Biochemist: What is the starting design, and how does it sit?

Structural biologist: It is a nanobody against a DUF6894 domain-containing protein from Methylobacteriaceae.

Target: MPRYYFDIDDSISIHDEQGQDFSDSAAAQAEAFRRAAVYGGDPANLEKSGVIVVTVRDGPDSVVVRVRLICQVDDRKPGAGANSGVQGSMPHVA

Starting nanobody: QVQLQESGGGLVQAGGSLRLSCAASGSISSDAYVGWYRQAPGKQREFVAISLGTSRGYAGSVKGRFTISRDNAKNTVYLQMNSLEPEDTAVYYCNVRDGRDRYWGQGTQVTVSA

A model of the two together, with the target as the first chain:
């Protein structure tokens, strides 16, 4: 079975030098989803850049697929000097 | 349900080494998220090291000096800390996530004297 490697990147780089065997790239992609979900389930990791990238490799420099988990906070801040909840603009929603 | 117990902290001189242990009371999946965090007095808790499946990551300030590992047969996670500096003084916490379940230990104090 081919061996795949799972790097996780946000504000830090988490490198996989050991790897794990899977039947094909689709199976490796499913594992990448699982690792993204586990890593992103820690609130501290969501509060960094809001983007977690799991890169699946089948060799030292051979990328098979990237999985991006995106967390975006739609934050409604009061306008400057206002005592109301009205805002002049709104952040984009992901 | 899993409970975590950190041990191995203590007082050490700069340049010294310590190995922290985090023993789990129950079985942890071999591909569970395991991390070490630390909190120095007056500072926010910060990331130190993570093991997720076969992936290993470290904060820049400890990379090359600290090594996370685990012994699945003993349900234990380790943090080997070498070349310790006074700035490494903190309470160290282990964290395990296994599926939806999250577990934290109570922490172990590491003090590095100049």
């Amino acid at each position: 079975m081919p061996r795949y490697y799972f790097d996780i990147d946000d504000s830090i780089s988490i490198h996989d030098e050991q790897g794990q065997d899977f039947s094909d790239s689709a199976a490796a992609q499913a594992e990448a989803f699982r690792r993204a979900a586990v890593y992103g389930g820690d609130p501290a990791n969501l509060e960094k850049s809001g983007v977690i990238v799991v890169t699946v490799r089948d060799g030292p420099d051979s990328v098979v697929v990237r999985v991006r988990l995106i967390c975006q906070v739609d934050d409604r801040k009061p306008g400057a000097g206002a005592n109301s909840g009205v805002q002049g603009s709104m952040p984009h929603v992901a | 349900q899993v409970q975590l117990q950190e041990s191995g902290g203590g007082l050490v001189q700069a340049g010294g080494s310590l190995r922290l242990s985090c023993a789990a009371s129950g079985s942890i999946s071999s591909d569970a998220y395991v991390g070490w965090y630390r909190q120095a007095p007056g500072k926010q808790r910060e990331f130190v090291a993570i093991s997720l499946g076969t992936s290993r990551g470290y904060a820049g300030s400890v990379k090359g000096r600290f090594t996370i590992s685990r012994d699945n047969a003993k349900n234990t996670v380790y943090l080997q800390m070498n070349s310790l500096e006074p700035e490494d003084t903190a309470v160290y916490y282990c964290n395990v996530r296994d599926g939806r379940d999250r577990y934290w230990g109570q922490g172990t104090q590491v003090t590095v004297s100049a």

Numbering is sequential along each chain, not an antibody scheme. Every structure and binding effect here is computed rather than measured. The binder's CDR2 lies between the target's strand around I14 and its helix carrying R35, V38 and Y39. CDR1 meets that helix too, while CDR3 reaches target D42.

Biochemist: Does the first substitution, R56E in CDR2, reduce affinity?

Structural biologist: Yes, predicted affinity falls. Binder R56 makes a backbone-to-backbone hydrogen bond with target H15, and the variant cannot be placed reliably. Glutamate may be unwelcome near the target's acidic D16 and E17. The parent sequence stays.

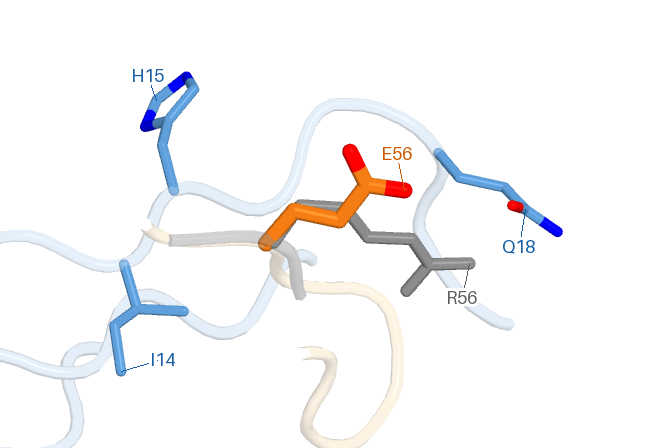
R56E overlaid on the parent's pose near I14, H15 and Q18, with the old side chain gray, the new orange and target residues blue. Here and below, any dashes link polar atoms that lie close in one sampled model; the discussion ignores those that don't recur across predictions.

Biochemist: Is binding impaired by Y33W in CDR1?

Structural biologist: Yes, in the prediction, so it is dropped. The tyrosine rests against target V38 and Y39 and hydrogen-bonds to N45. Tryptophan leaves the pose uncertain, perhaps because its larger ring fits poorly.

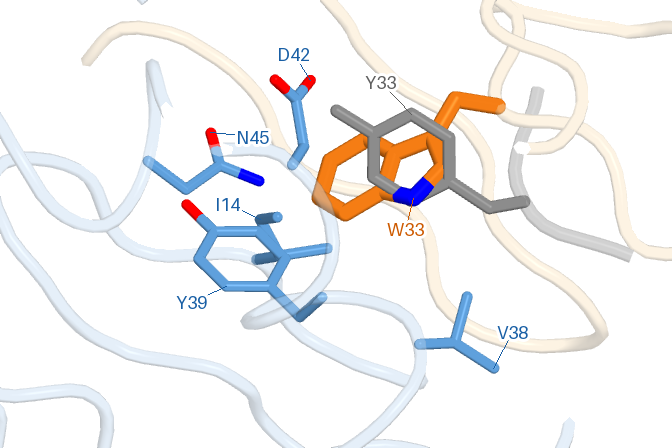
Y33W with target V38, Y39, D42 and N45.

Biochemist: How do D31E in CDR1 and G57L in CDR2 together alter recognition?

Structural biologist: Modelled recognition worsens, and neither is kept. Binder D31 forms a salt bridge with target R34, while G57 grazes target S13 and I14. With no dependable pose for the pair, I cannot assign blame.

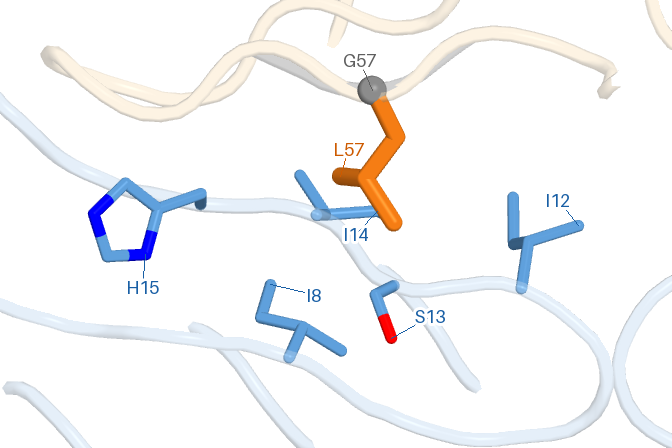
G57L overlaid on the parent's pose beside target I12, S13 and I14.

Biochemist: With L52R in CDR2, does the binder become less sticky?

Structural biologist: Yes, it is predicted to, and leucine stays. It nestles among target I8, R35 and V38. Arginine gives no settled pose, plausibly because it brings positive charge to a greasy patch bordered by another arginine.

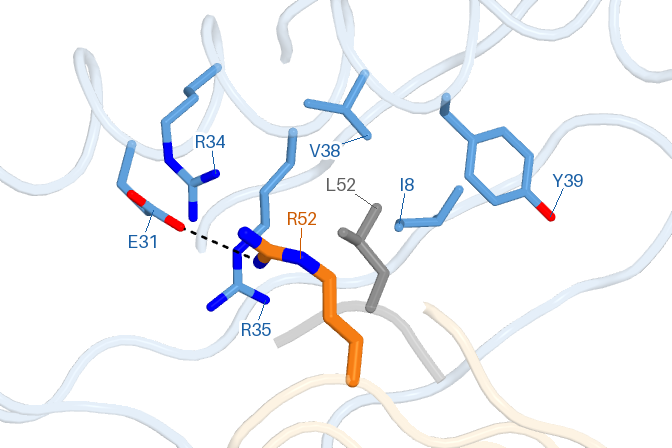
L52R with target I8, R35, V38 and Y39.

Biochemist: Do D31K and L52A together reduce affinity?

Structural biologist: Yes, computed affinity drops, and both are discarded. The placement is unreliable. Lysine could repel target R34, and alanine would give up much of leucine's hydrophobic contact, but the trial doesn't separate these effects.

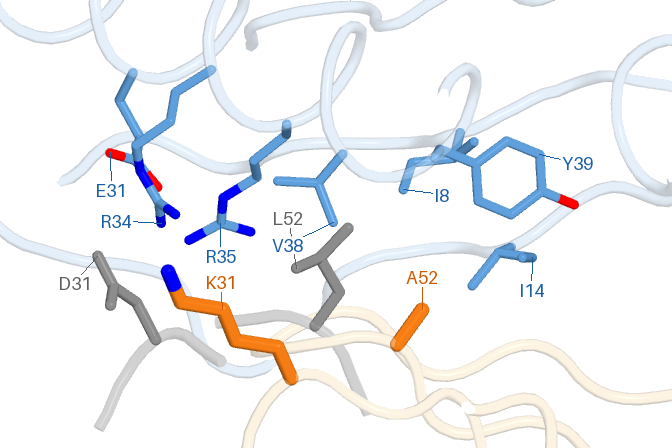
L52A and D31K with target I8, R34, R35 and V38.

Biochemist: Is binding impaired by G57A alone?

Structural biologist: Yes, predicted binding suffers, so glycine remains. It only brushes target S13 and I14, yet adding a methyl group leaves the pose in doubt. Space may be tight, or the loop may need glycine's backbone freedom.

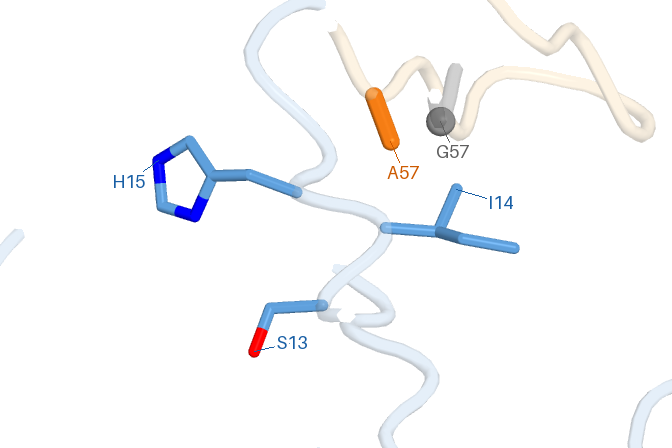
G57A beside target S13, I14 and H15.

Biochemist: How does S55H in CDR2 alter recognition?

Structural biologist: It is predicted to worsen, and serine stays. Serine hydrogen-bonds to the target's F6 backbone and to R35. Histidine yields no trustworthy arrangement; its ring may be too large for that niche.

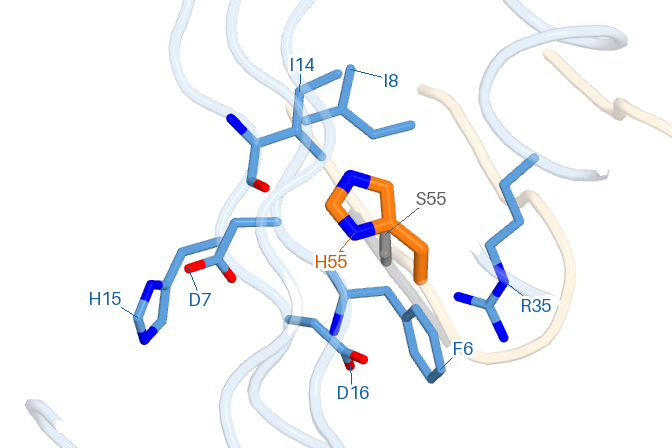
S55H with target F6, I14, D16 and R35.

Biochemist: Does G53L in CDR2 make the binder less sticky?

Structural biologist: No, stickier in the model, and this becomes the parent sequence. Glycine hardly reaches target R35, whereas leucine lies against it, probably using the hydrocarbon part of arginine's side chain. Binder S55 gains contact with target I14 and D16 but loses its bond to R35. Binder R97 loses its bond to the target's V38 backbone and its packing against G41.

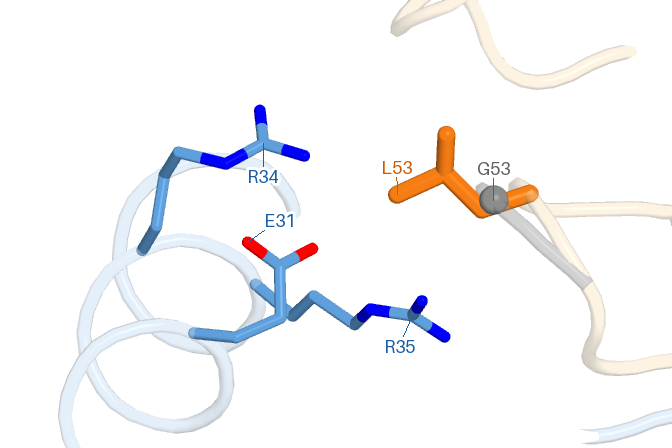
G53L with target E31, R34 and R35.

Biochemist: Does R56T reduce affinity?

Structural biologist: No, predicted affinity is about steady, and the parent sequence is retained. Threonine keeps the backbone bond to target H15, suggesting that arginine's length and charge are dispensable.

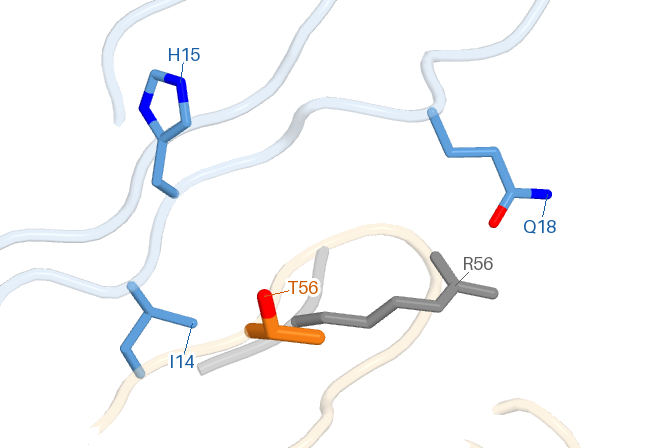
R56T beside target I14, H15 and Q18.

Biochemist: Is binding impaired by L52F with L53I?

Structural biologist: No, predicted binding is enhanced, and both carry forward. Phenylalanine touches target I8, V38 and Y39, as leucine does in the parent, and isoleucine still meets R35. Binder S55 loses contact with target D16. The contacts don't explain the gain, and neither substitution can claim it alone.

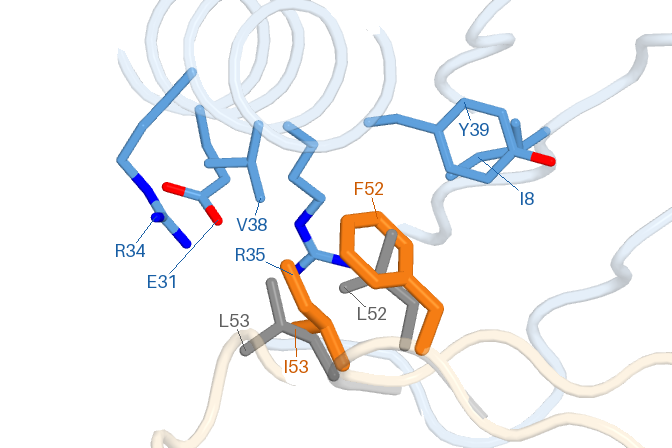
L52F and L53I with target I8, R35, V38 and Y39.

Biochemist: How does S55P alter recognition?

Structural biologist: Modelled recognition worsens sharply, so it is rejected. Proline touches target I8, I14 and D16, and binder R56 gains a hydrogen bond to target Q18, but the bond to the F6 backbone disappears. Proline has no hydrogen-bond donor and constrains the loop, which may outweigh the added contact.

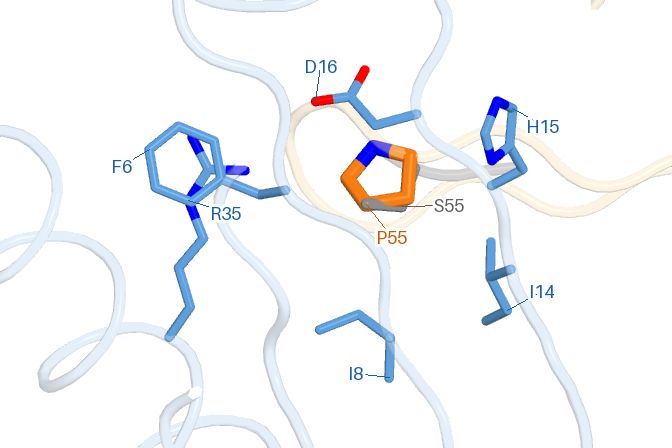
S55P with target F6, I8, I14 and D16.

Biochemist: With R97K in CDR3, is the binder less sticky?

Structural biologist: No, it is expected to be stickier, and lysine joins the parent sequence. Arginine forms a salt bridge with target D42 in the parent; lysine instead rests against that residue. It keeps a positive charge near the aspartate, but the contacts don't reveal why it does better.

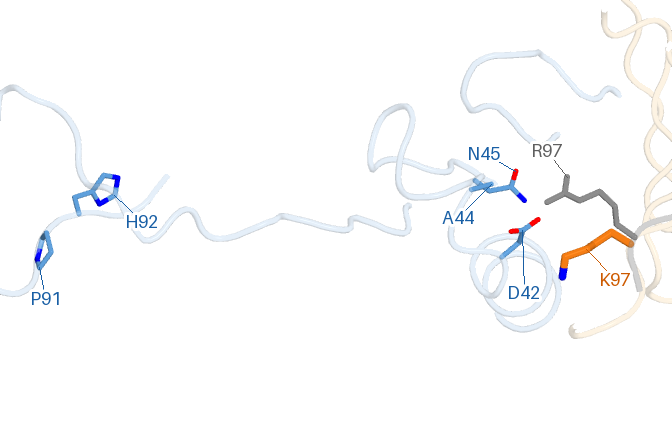
R97K with target D42, A44 and N45.

Biochemist: Does D31P reduce affinity?

Structural biologist: Yes, predicted affinity decreases, and aspartate stays. The salt bridge to target R34 is lost, and proline makes no lasting contact. That suggests the charge pair matters, though proline could also distort CDR1.

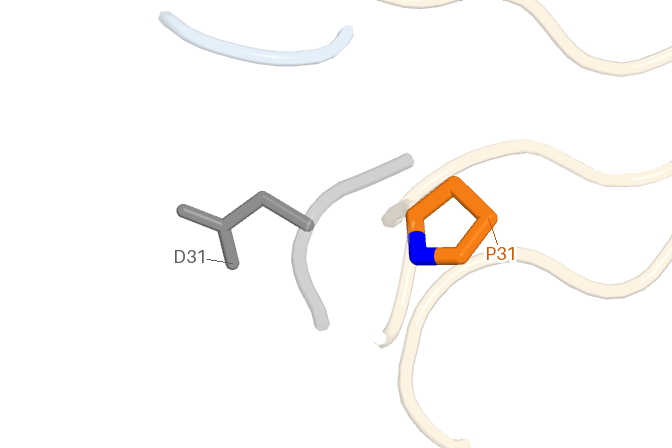
D31P with the old binder overlaid on the new pose and no target residue close enough to draw.

Biochemist: Is binding impaired by Y33I with F52L?

Structural biologist: No, computed binding improves, and this is the new parent sequence. Binder position 33 trades tyrosine's hydrogen bonds to target D42 and N45 for isoleucine's contact with Y39. The restored L52 keeps target I8 and Y39 but lacks phenylalanine's contacts with R35 and V38. Two aliphatic side chains may fit well around Y39, though the credit belongs to the pair.

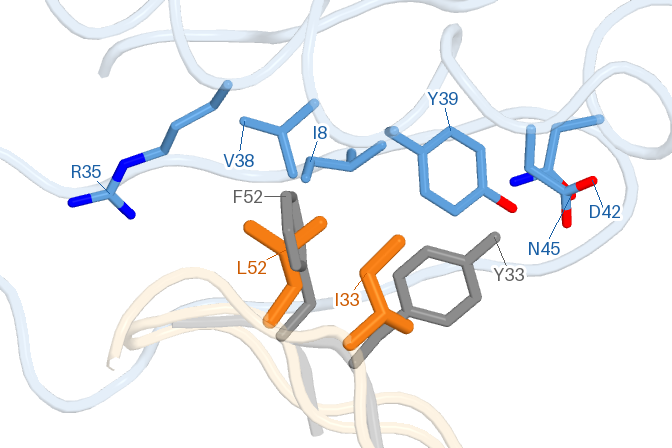
F52L and Y33I with target I8, Y39, D42 and N45.

Biochemist: How do S55L and G57R together alter recognition?

Structural biologist: Predicted recognition is far worse, and neither survives. The parent's S55 bonds to the target's F6 backbone and touches I14, with G57 skimming the same strand. The variant has no credible pose. Crowding is plausible at either position.

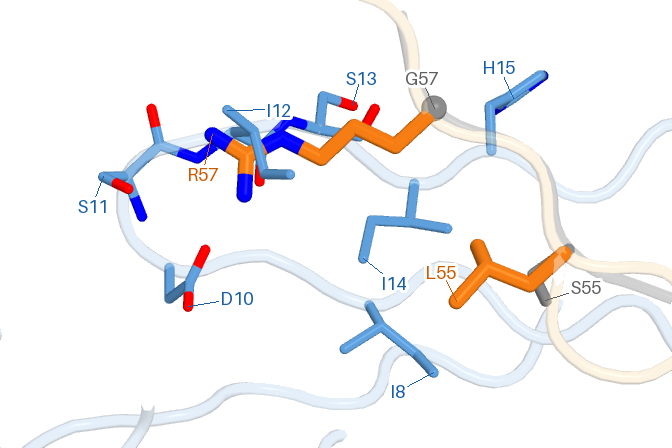
S55L and G57R overlaid on the parent's pose near target I8, S13 and I14.

Biochemist: Do I33R and R56K make the binder less sticky?

Structural biologist: Yes, much less in the prediction, so both are dropped. Binder R33 gives up target Y39 for a salt bridge to D42 and a hydrogen bond to N45, while K56 preserves the backbone bond to H15. Losing hydrophobic contact may be the cost, but lysine's part is not isolated.

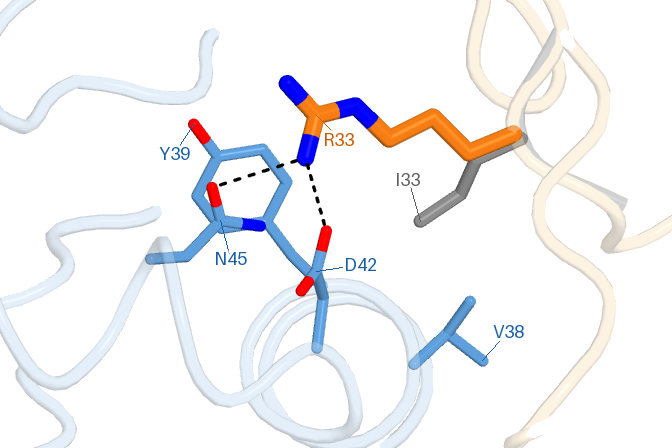
I33R with target V38, Y39, D42 and N45.

Biochemist: Does L52E reduce affinity?

Structural biologist: Yes, modelled affinity falls steeply, and leucine remains. Its contacts with target I8 and Y39 give way to an uncertain pose. Since arginine also fares poorly here, the patch seems to disfavor either charge.

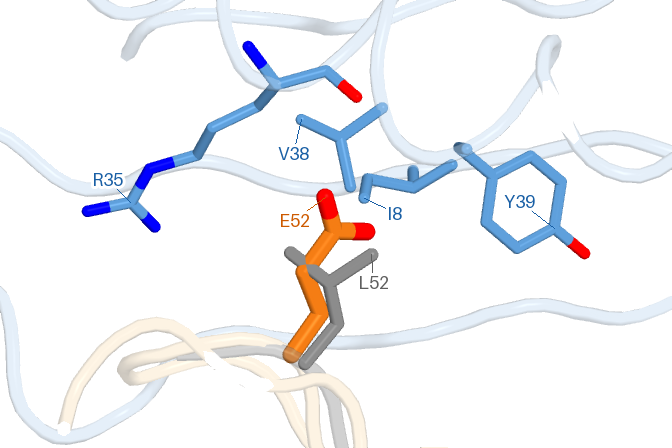
L52E with target I8, R35, V38 and Y39.

Biochemist: Is binding impaired by R56G?

Structural biologist: Yes, predicted binding is badly impaired, and arginine stays. The backbone bond to target H15 persists, and binder S55 even regains target D16, so contacts don't explain it. Given that threonine is tolerated, glycine may leave this stretch too flexible.

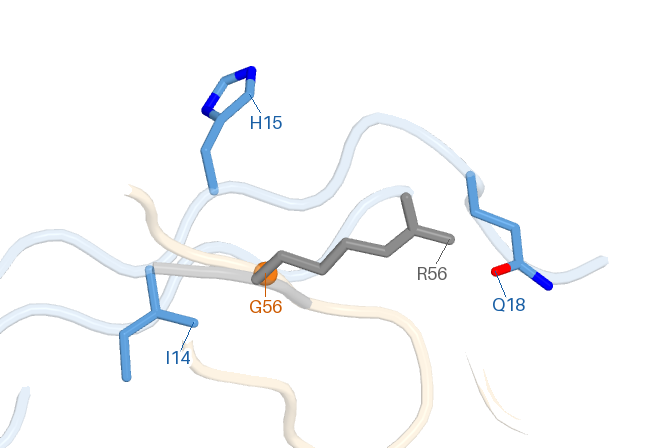
R56G beside target I14, H15 and Q18.

Biochemist: Which design is best overall?

Structural biologist: The one from the Y33I and F52L trial, which differs from the start by Y33I, G53I and R97K. Its predicted binding is far better than the starting design's, and its interface is modelled with confidence.

Final nanobody: QVQLQESGGGLVQAGGSLRLSCAASGSISSDAIVGWYRQAPGKQREFVAISLITSRGYAGSVKGRFTISRDNAKNTVYLQMNSLEPEDTAVYYCNVKDGRDRYWGQGTQVTVSA

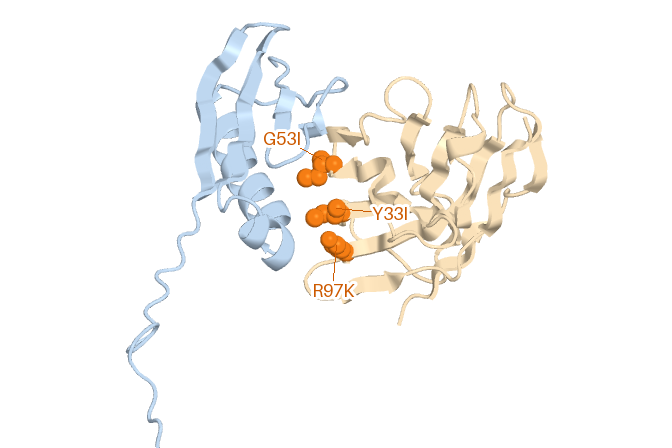
The final complex, with the target pale blue, the binder pale orange and side chains that differ from the start as orange spheres.

Biochemist: What does this target want from a binder?

Structural biologist: The predictions favor a hydrophobic center: leucine or phenylalanine at binder position 52 against target I8 and Y39, and leucine or isoleucine at 53 against R35. In the best design, binder I33 also meets target Y39, while F47 and I50 cover target I12 and I14.

Around that center, they favor small polar side chains in CDR2, with T54 bonding to target D16 and R35, and S55 to the F6 backbone. Binder position 56 pairs with target H15 through its backbone and accepts arginine or threonine, while 57 does best as glycine. Complementary charges complete the interface: binder D31 faces target R34, and binder K97 and R102 form salt bridges with target D42.

They disfavor charge at binder position 52, tryptophan at 33, proline at 31, histidine or proline at 55, glutamate or glycine at 56, and even alanine at 57. Extra contacts alone are no guarantee of better predicted binding.